Designing a Binder for a Cupin-Domain Sugar Ketoisomerase

Target, Sugar 3,4-ketoisomerase QdtA cupin domain-containing protein from Bacteroidota: MNTMVRITPLDPVGNDERGYTCEYFHERMGRHLVIFRKAGTISGNHYHKGLSLTKSPEILILLSGQATLRYGNIQEPKIASIDIIVPSKIEIDAYVWHEIVTITDCTFIELGSLSEHAADTFRV
Starting binder, a minibinder of 88 residues: QPPPRDLNVDPNAKLSDEELFEINRGLLSGEVRPTPELLRLVINNSIPEAARYILGLLARRFGKDDPVIKAAIEALKADPEAARYFGR

Structure prediction before any mutation:
Amino acid sequence: MNTMVRITPLDPVGNDERGYTCEYFHERMGRHLVIFRKAGTISGNHYHKGLSLTKSPEILILLSGQATLRYGNIQEPKIASIDIIVPSKIEIDAYVWHEIVTITDCTFIELGSLSEHAADTFRV
Amino acid sequence: QPPPRDLNVDPNAKLSDEELFEINRGLLSGEVRPTPELLRLVINNSIPEAARYILGLLARRFGKDDPVIKAAIEALKADPEAARYFGR
Repeated sequence: MNTMVRITPLDPVGNDERGYTCEYFHERMGRHLVIFRKAGTISGNHYHKGLSLTKSPEILILLSGQATLRYGNIQEPKIASIDIIVPSKIEIDAYVWHEIVTITDCTFIELGSLSEHAADTFRV
Repeated sequence: QPPPRDLNVDPNAKLSDEELFEINRGLLSGEVRPTPELLRLVINNSIPEAARYILGLLARRFGKDDPVIKAAIEALKADPEAARYFGR
């Protein structure tokens, strides 16, 4: 089990010629983000301290596209990389530096508000 | 609803991350009034990504023609490290 990030594929409850249906569960209330990112872009290059409750951990859902998560503990030189299986839930712990590199156009949901994100975003 | 508080600040001060967080929380909740000095302090202590979102949220609340918010956005746009966060 990865203690910095966790990527959980969303198993389909329905799958046929039209596509699939997946569920995710979470108890986070309030505003969430809908995020579009063009292919070949980089988002992040930051970390969060968990000062906002929705950043301990940060939770994203990759809804479509192909992307890679790069991450590492802010106190270590080593950077790891993982290709994200779509669709998946992505959990990123506080004090984990991270960035997401899109290979195709991607859509995400983040379970948290822009206010919570903006107030708790820091550079190494 | 109490009126927003005015904070007297040195815009060139260095803040801990926790102090910056509390200032931003107060600004975004409406408990603290945005002033030119306070927004300069936030910009000076924030990474450009965070400053852009903070100012964008304040512009939504007060209108993007609010003179205090507009001046802060223009100051951030002048920073070459911030330019990528203002799309075309």

The target sequence may be one domain of the full protein. The binder's site has two main parts. One is the target's loop from G44 to S52, including H46, K49 and L51. The other is its C-terminal stretch: a short helix from L114 to A119, then a loop through T121, F122 and R123. R31, R37 and I42 lie at the edges. The site mixes greasy patches, small residues, histidines and several positive charges.

The starting binder meets this site with helix 1, helix 3 and the loop before helix 3. Its D17 and E18 pair with the target's K49, F21 covers L51 and A119, L28 rests on S115, and Y53, I54 and L57 cover the short target helix.

Structures and outcomes here are computed, not measured: a structure prediction model judged each interface, and every effect on binding is read from that judgement. Each variant is built on the parent, the best design so far.

1. Problem: Three substitutions fall along binder helix 1: F21->H, N24->I and L28->V. One ring becomes more polar, one polar side chain becomes greasy, and one greasy side chain shrinks. Does the set help?
Solution: Yes, predicted binding is stronger, and this variant becomes the parent. F21 lies against the target's L51 and A119. H21 keeps both and adds hydrogen bonds to S52 and the backbone of L51. N24 hardly reaches A119, while I24 rests on it, and V28 still covers S115. Elsewhere, binder E18 loses its salt bridge with K49, E49 gains a hydrogen bond to H117, and A50 meets A118. A likely reason is that H21 adds polar bonds without giving up packing, but the three substitutions are not separated.

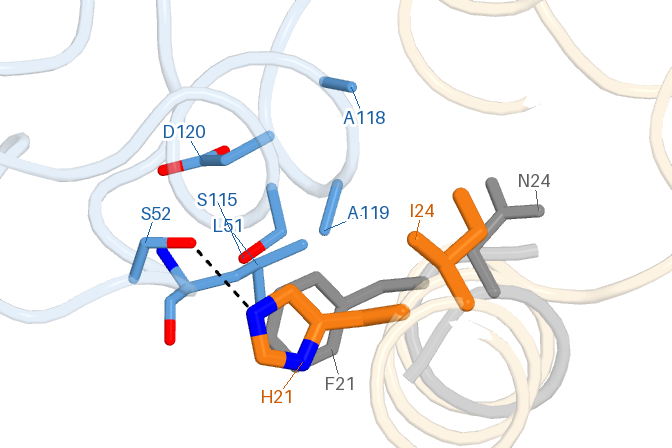
F21->H and N24->I on the binder, old side chains gray and new ones orange, with target residues L51, S52, S115, A118, A119 and D120 in blue. Here and below, any dashes link polar atoms that lie close in one sampled model; a bond that most other predictions lack is treated as absent in the text.

2. Problem: D17->E lengthens an acid near the start of binder helix 1, and Y53->F removes a hydroxyl in helix 3. Are such mild changes tolerated?
Solution: Predicted affinity falls sharply, and the parent stays. In the parent, D17 rests on the target's K49 and F122 and forms a salt bridge with K49, while Y53 covers L114 and H117. The variant is not placed reliably, so its new contacts cannot be read. Charge is kept at 17 and the ring at 53, so the known contacts do not explain so large a drop.

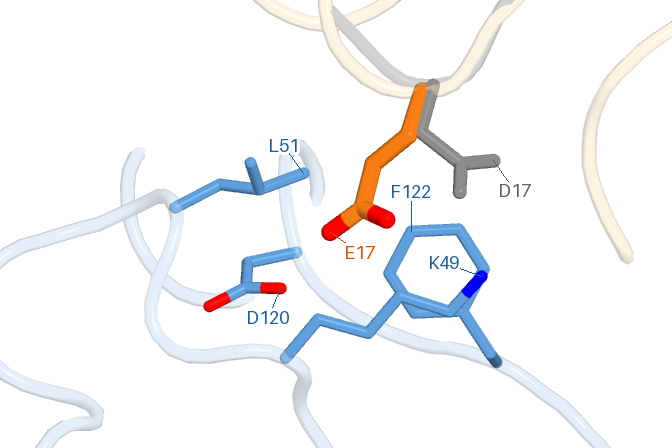
D17->E, the variant laid onto the parent's pose, with target residues K49, L51, D120 and F122.

3. Problem: I24->V trims a greasy side chain in binder helix 1, and E49->M swaps an acid for a greasy chain at the start of helix 3. What follows?
Solution: The variant is far inferior by the score, and the parent is kept. I24 rests on the target's A119, and E49 hydrogen-bonds to H46 and H117. No trustworthy placement comes out for the variant, so what V24 and M49 touch is unknown. Methionine cannot replace an acid's hydrogen bonds to histidines, which may be part of the cost.

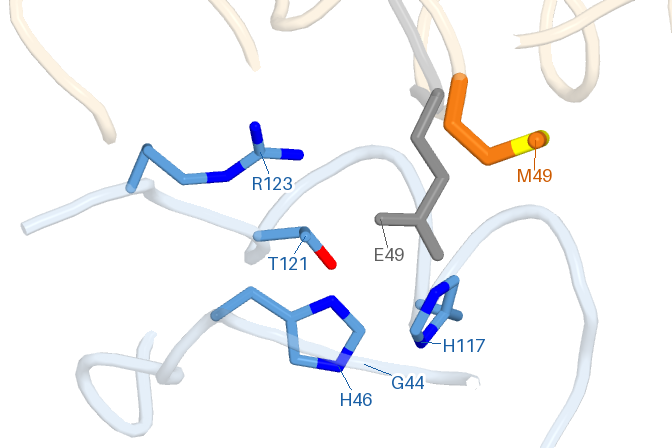
E49->M, the variant laid onto the parent's pose, with target residues G44, H46, H117, T121 and R123.

4. Problem: D17->E returns, now with E81->I in binder helix 5, where an acid gives way to a greasy side chain. Does this pairing fare well?
Solution: No, predicted binding is much weaker, and the parent does not change. D17 pairs with the target's K49 and also touches F122, while E81 forms a salt bridge with R123. The model is unsure where this variant sits, so neither new side chain can be judged by its contacts. Isoleucine has no charge to offer R123, a plausible share of the loss.

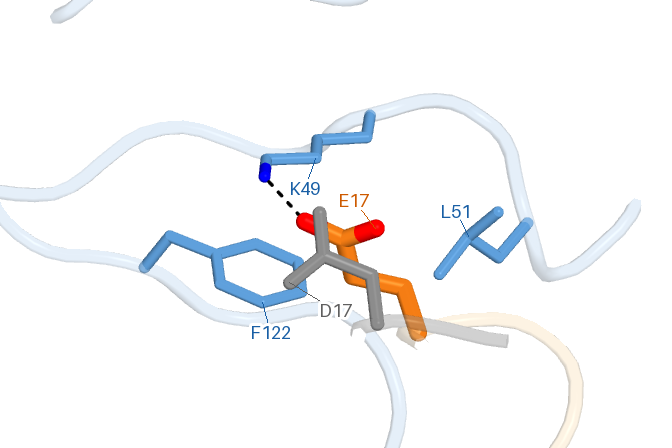
D17->E, with target residues K49, L51 and F122.

5. Problem: H21->Q replaces a ring with a flexible amide in binder helix 1, and Y53->V replaces a large aromatic with a small greasy side chain in helix 3. Can the interface absorb both?
Solution: Not fully: predicted binding is weaker, and the parent holds. Q21 keeps the hydrogen bond to the backbone of the target's L51 and its packing there, but loses S52 and A119. V53 still touches L114, but exchanges H117 for A118. Binder D17 also comes to rest on L51. Perhaps the smaller side chain at 53 simply covers less, though either substitution could be responsible.

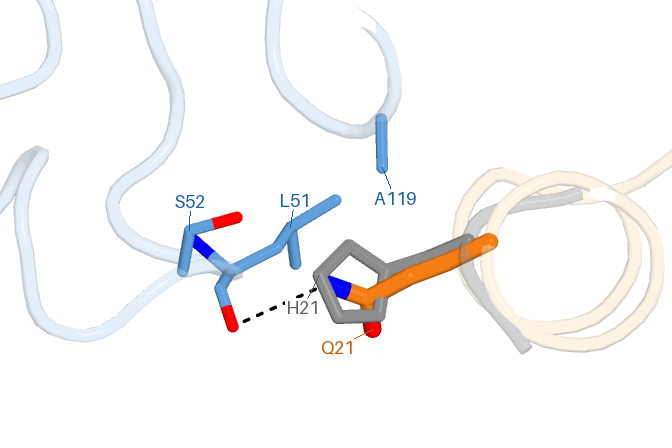
H21->Q, with target residues L51, S52 and A119.

6. Problem: D17->Q removes a charge from binder helix 1, and Y53->E puts one into helix 3. How does the exchange score?
Solution: Predicted affinity drops by a large margin, so the parent remains. D17's salt bridge with the target's K49 and Y53's packing on L114 and H117 are the contacts at stake. The variant's pose is too uncertain to show what takes their place. A charged side chain is probably a poor replacement for a ring beside greasy L114, but the two substitutions are not told apart.

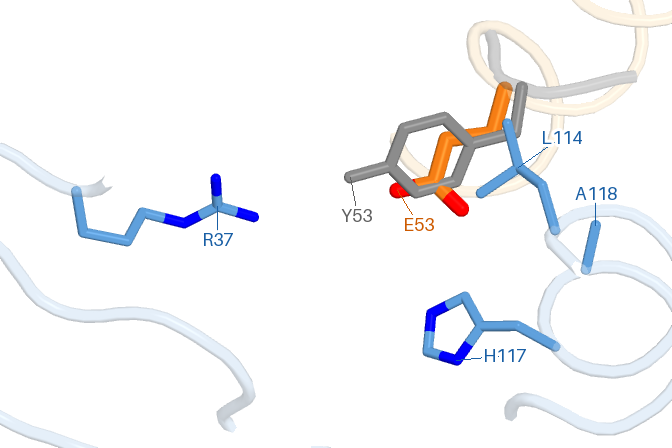
Y53->E, the variant laid onto the parent's pose, with target residues R37, L114, H117 and A118.

7. Problem: Three binder positions become neutral and polar: D17->Q and I24->S in helix 1, and E81->N in helix 5. Is polarity enough?
Solution: By the score, this variant is far inferior, and the parent is unchanged. The parent uses D17 against the target's K49 and F122, I24 against A119, and E81 in a salt bridge with R123. With no dependable pose, the replacements' contacts are unknown. Two of the three remove a negative charge that faces a positive target residue, which likely hurts.

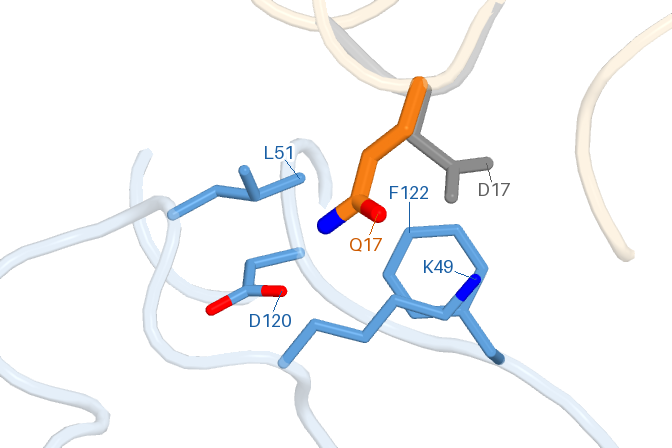
D17->Q, the variant laid onto the parent's pose, with target residues K49, L51, D120 and F122.

8. Problem: H21->A cuts a ring down to a methyl group in binder helix 1, and L57->T makes a greasy helix 3 position smaller and more polar. What is the effect?
Solution: Predicted binding is far weaker, and the parent stays in place. H21 bonds to S52 and the backbone of the target's L51 while resting on L51 and A119. L57 covers L114 and S115. The variant cannot be positioned with confidence. Alanine's side chain cannot form hydrogen bonds, so those of H21 have no replacement, a probable part of the loss.

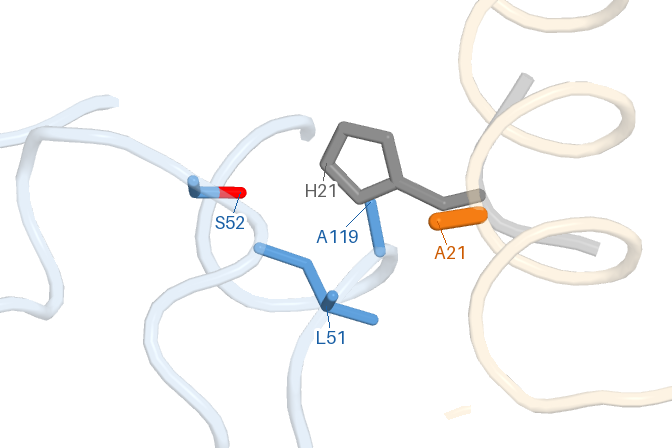
H21->A, with target residues L51, S52 and A119.

9. Problem: E49->R reverses a charge at the start of binder helix 3, and I54->V shortens a greasy side chain one turn or so later. Does the site accept them?
Solution: The predicted affinity is much lower, and the parent carries on. E49 hydrogen-bonds to the target's H46 and H117, and I54 rests on A118. Again the pose is unreliable, leaving the new contacts unknown. A positive side chain in the acid's place is the more drastic change and may matter more, but nothing here isolates it.

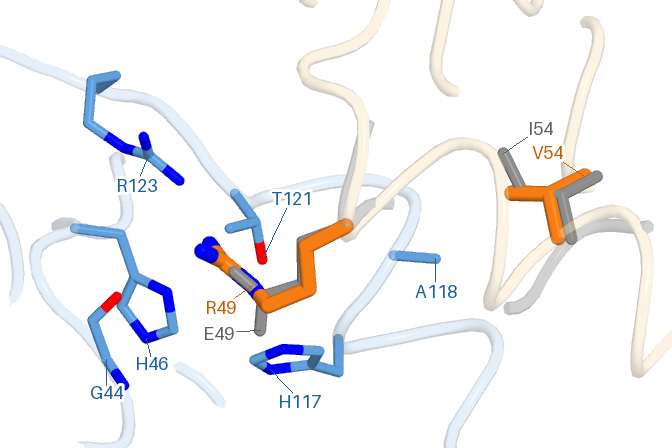
E49->R and I54->V, the variant laid onto the parent's pose, with target residues G44, H46, H117, A118, T121 and R123.

10. Problem: E49->H puts a ring where the acid was in binder helix 3, and R84->D reverses a charge in helix 5. Do they improve the parent?
Solution: They do not; predicted binding is weaker, and the parent is retained. H49 only grazes the target's H117, and the hydrogen bonds to H46 and H117 are gone. R84 sits near R123, a like charge, while D84 makes no lasting contact. Removing that repulsion apparently does not make up for losing the acid's bonds.

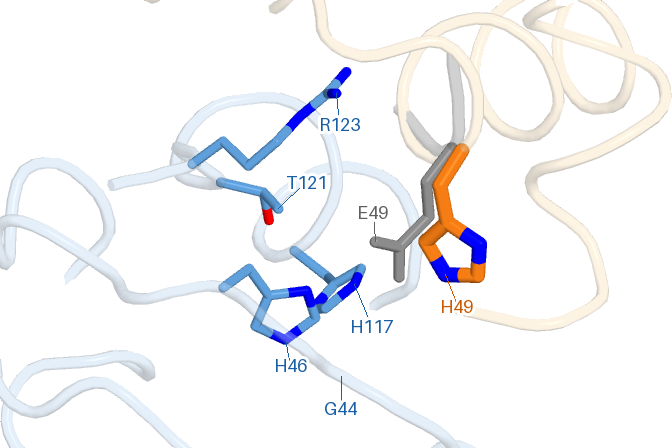
E49->H, with target residues G44, H46, H117, T121 and R123.

11. Problem: R25->M replaces a charged side chain with a greasy one in binder helix 1, and R40->K is a like-for-like swap in helix 2. Do they matter?
Solution: Predicted binding is far stronger, and this variant becomes the new parent. R25 has no settled contact with the target, whereas M25 rests on S115, E116 and A119. Position 40 has no settled contact before or after. The new greasy packing at 25 is therefore the likelier source of the gain, though R40->K is not tested apart from it.

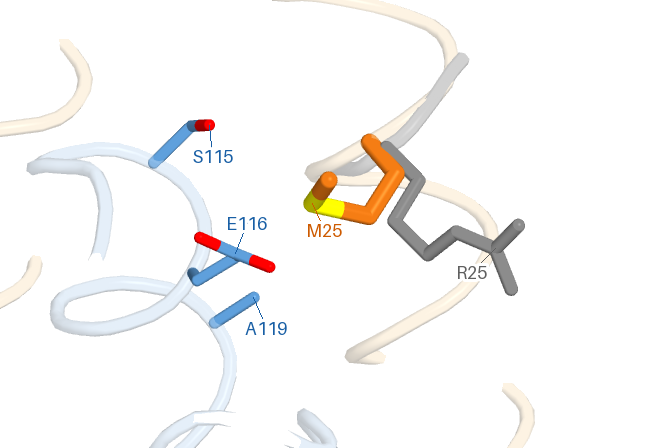
R25->M, with target residues S115, E116 and A119.

12. Problem: Two greasy binder side chains become threonine: V28->T in helix 1 and I54->T in helix 3. Does added polarity pay here?
Solution: It does, by the prediction: the variant is superior and replaces the parent. V28 packs against the target's S115, while T28 hydrogen-bonds to it. I54 rests on A118, which T54 hardly reaches, but binder I24 now covers A118 as well. A polar partner for a polar serine is a reasonable explanation, although the two substitutions come together.

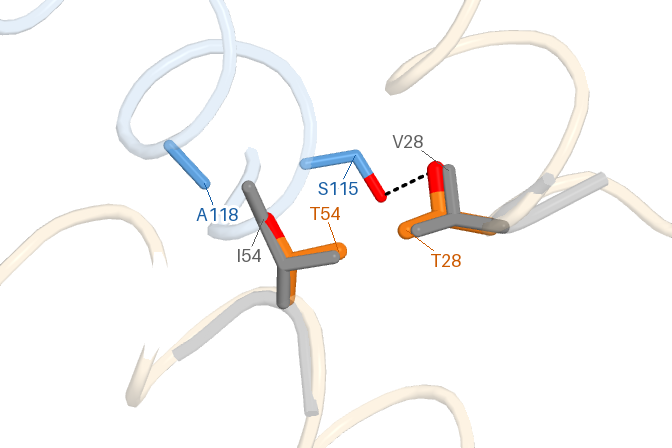
V28->T and I54->T, with target residues S115 and A118.

13. Problem: D17->G removes a whole side chain from binder helix 1, and L57->F enlarges a greasy one in helix 3. Does the larger ring compensate?
Solution: No, predicted affinity falls steeply, and the parent stands. G17 only brushes the target's K49, L51 and F122, with no salt bridge. F57 has only slight contact with L114 and S115, which L57 covers well. Binder R84 loses its hydrogen bond to the backbone of I42, R60 is no longer near like-charged R31, and T28 adds packing on S115. Glycine has no charge to offer K49, probably one cause.

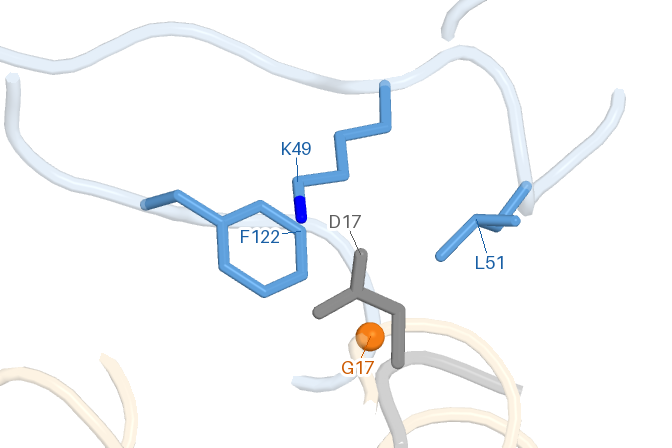
D17->G, with target residues K49, L51 and F122.

14. Problem: E49->K reverses the charge at the start of binder helix 3, and L57->Y brings in a larger, more polar ring. Can new contacts make this work?
Solution: Predicted binding is much weaker despite them, and the parent is kept. The binder's new K49 hydrogen-bonds to the target's H46 and the backbone of G44 and touches T121, but it loses H117 and sits near R123. Y57 keeps L114 and loses S115. Binder I24 loses A118, T28 trades its hydrogen bond to S115 for packing, and R61 replaces R60 near R31. Like charges at 49 and R123 may contribute.

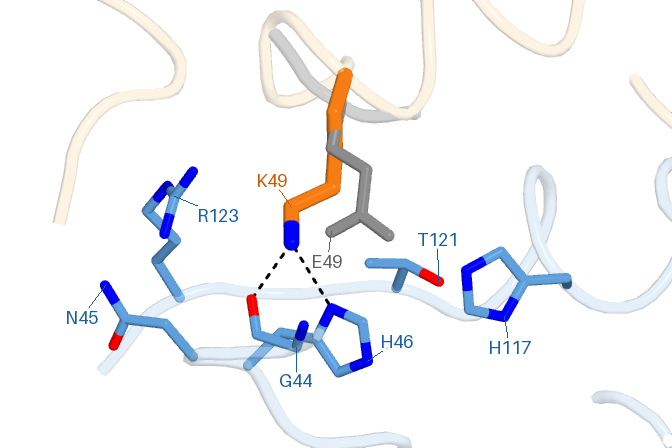
E49->K, with target residues G44, N45, H46, H117, T121 and R123.

15. Problem: I24->Q makes a greasy binder position polar in helix 1, Y53->F drops a hydroxyl in helix 3, and Y85->H shrinks a ring in helix 5. Which way does the score move?
Solution: Far downward, so the parent remains. Q24 keeps the target's A119 but loses A118. F53 keeps L114 and H117 and adds A118. H85 hardly touches R123, to which Y85 hydrogen-bonds. Binder E49 trades its bond to H117 for a salt bridge with R123, R84 loses the backbone of I42, and R60 moves clear of R31. Polar Q24 is probably a poorer match for the alanines, but the drop cannot be assigned to one substitution.

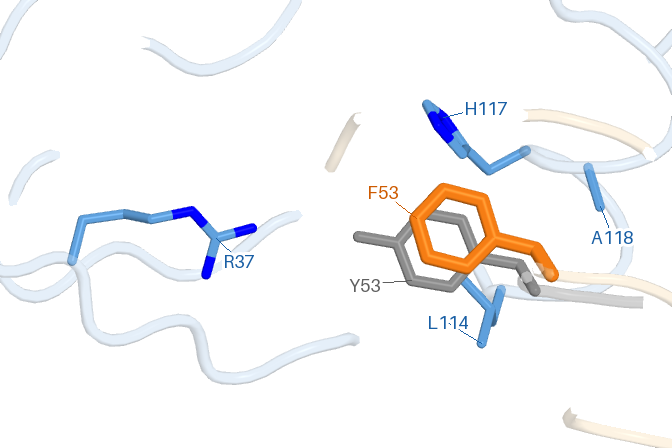
Y53->F, with target residues R37, L114, H117 and A118.

16. Problem: D17->E keeps the charge in binder helix 1, while L57->D places a new one in helix 3. Is the acid welcome at 57?
Solution: Together they give far weaker predicted binding, and the parent is unchanged. E17 keeps everything D17 has: packing on the target's K49 and F122 and the salt bridge with K49. D57 barely meets L114 and loses S115, though T28 adds packing on S115. The likelier fault is a charged side chain beside greasy L114.

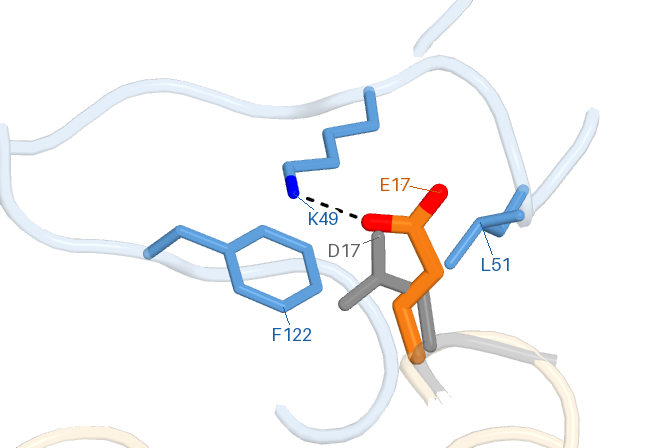
D17->E, with target residues K49, L51 and F122.

17. Problem: E18->N removes a charge from binder helix 1, and R60->K keeps one in helix 3 on a different side chain. Is there a difference?
Solution: Practically none: the predicted binding is level with the parent, which stays. E18 rests on the target's L51, and N18 only grazes it. R60 lies near like-charged R31, and K60 has no settled contact. A small loss and a small relief may cancel, or neither position may matter much.

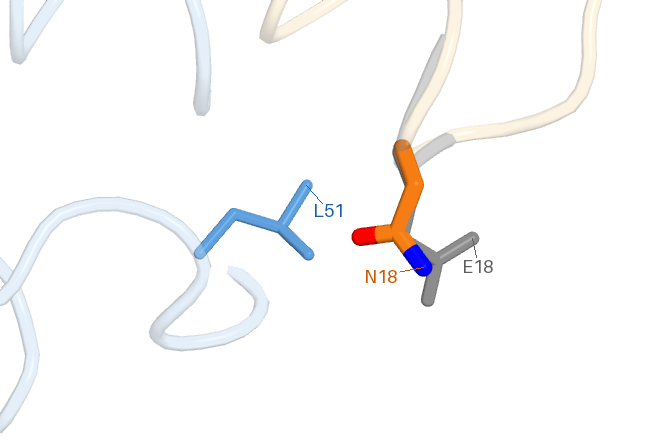
E18->N, with target residue L51.

18. Problem: H21->R and I24->W enlarge two side chains in binder helix 1, and I47->E puts a charge in the loop before helix 3. Does the extra reach help?
Solution: The variant is far inferior by the score, and the parent holds. H21 serves the target's L51, S52 and A119, I24 covers A118 and A119, and I47 rests on T121, F122 and R123. The model settles on no dependable pose, so the new contacts stay unknown. A charge in place of greasy I47 probably packs less well on F122, but three changes at once hide the cause.

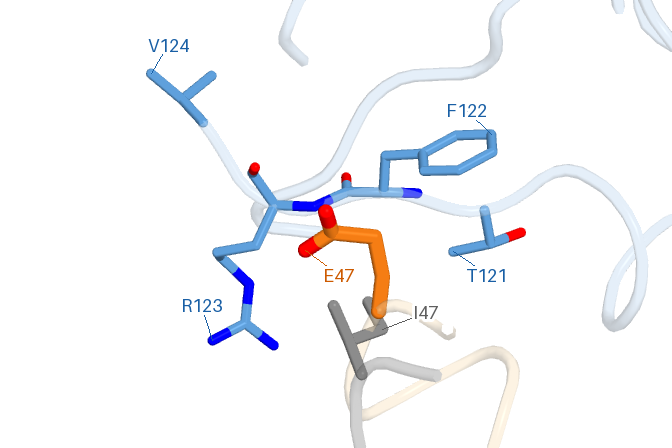
I47->E, the variant laid onto the parent's pose, with target residues T121, F122, R123 and V124.

19. Problem: E49->V and A50->L make neighbouring positions in binder helix 3 greasier and, at 50, larger. Is more grease better here?
Solution: No, predicted affinity is much lower, and the parent is not replaced. V49 has no settled contact, so the hydrogen bonds to the target's H46 and H117 vanish. L50 keeps A118 and gains T121, but binder I47 loses T121 and R84 loses the backbone of I42. Valine's side chain cannot hydrogen-bond to the histidines, which likely outweighs the added packing.

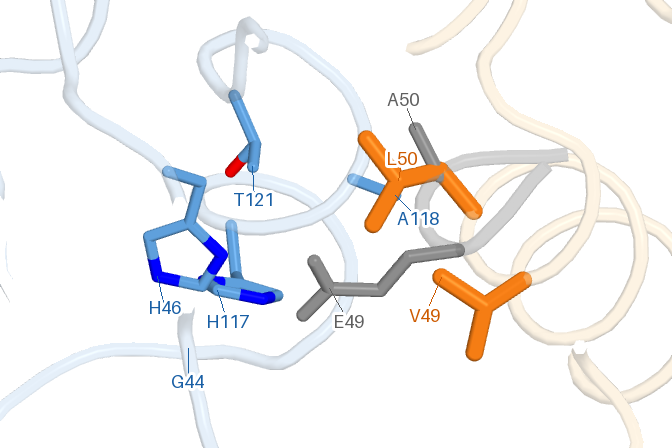
A50->L and E49->V, with target residues G44, H46, H117, A118 and T121.

The best design overall is the variant from paragraph 12, with predicted binding far stronger than the start. It carries H21, I24, M25, T28, K40 and T54.

Final design: QPPPRDLNVDPNAKLSDEELHEIIMGLTSGEVRPTPELLKLVINNSIPEAARYTLGLLARRFGKDDPVIKAAIEALKADPEAARYFGR

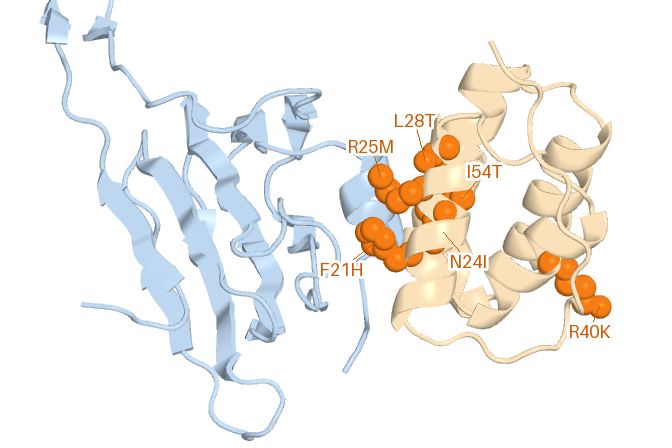
The whole final complex, target pale blue and binder pale orange, with the side chains that differ from the start shown as orange spheres.

What does this target want from a binder? The predictions favor a helix 1 that combines polar and greasy side chains. An acid at 17 suits the target's K49; aspartate is the safe choice, since glutamate can make the same contacts but appears only in losing pairs. Position 21 favors histidine, which both packs and hydrogen-bonds around L51 and S52. Position 24 favors isoleucine against A118 and A119, and 25 favors methionine beside S115, E116 and A119. At 28, threonine can bond to S115.

In helix 3, glutamate at 49 has the steadiest support: methionine, arginine, histidine, lysine and valine all appear in weaker variants, each with a partner substitution. Leucine at 57 suits L114 and S115, and threonine, phenylalanine, tyrosine and aspartate all accompany losses. Tyrosine at 53 is worth keeping, though phenylalanine makes similar contacts and was never tried alone. Position 54 seems to tolerate threonine.

At the edges, greasy I47 beside F122, and E81 and Y85 near R123, are sensible to keep, on thinner evidence. Positions 18 and 60 look forgiving. Avoid placing positive charge at 49, stripping the acid from 17, or putting charge against L114. New contacts alone are no guarantee: some variants gain them and are still predicted to bind far more weakly.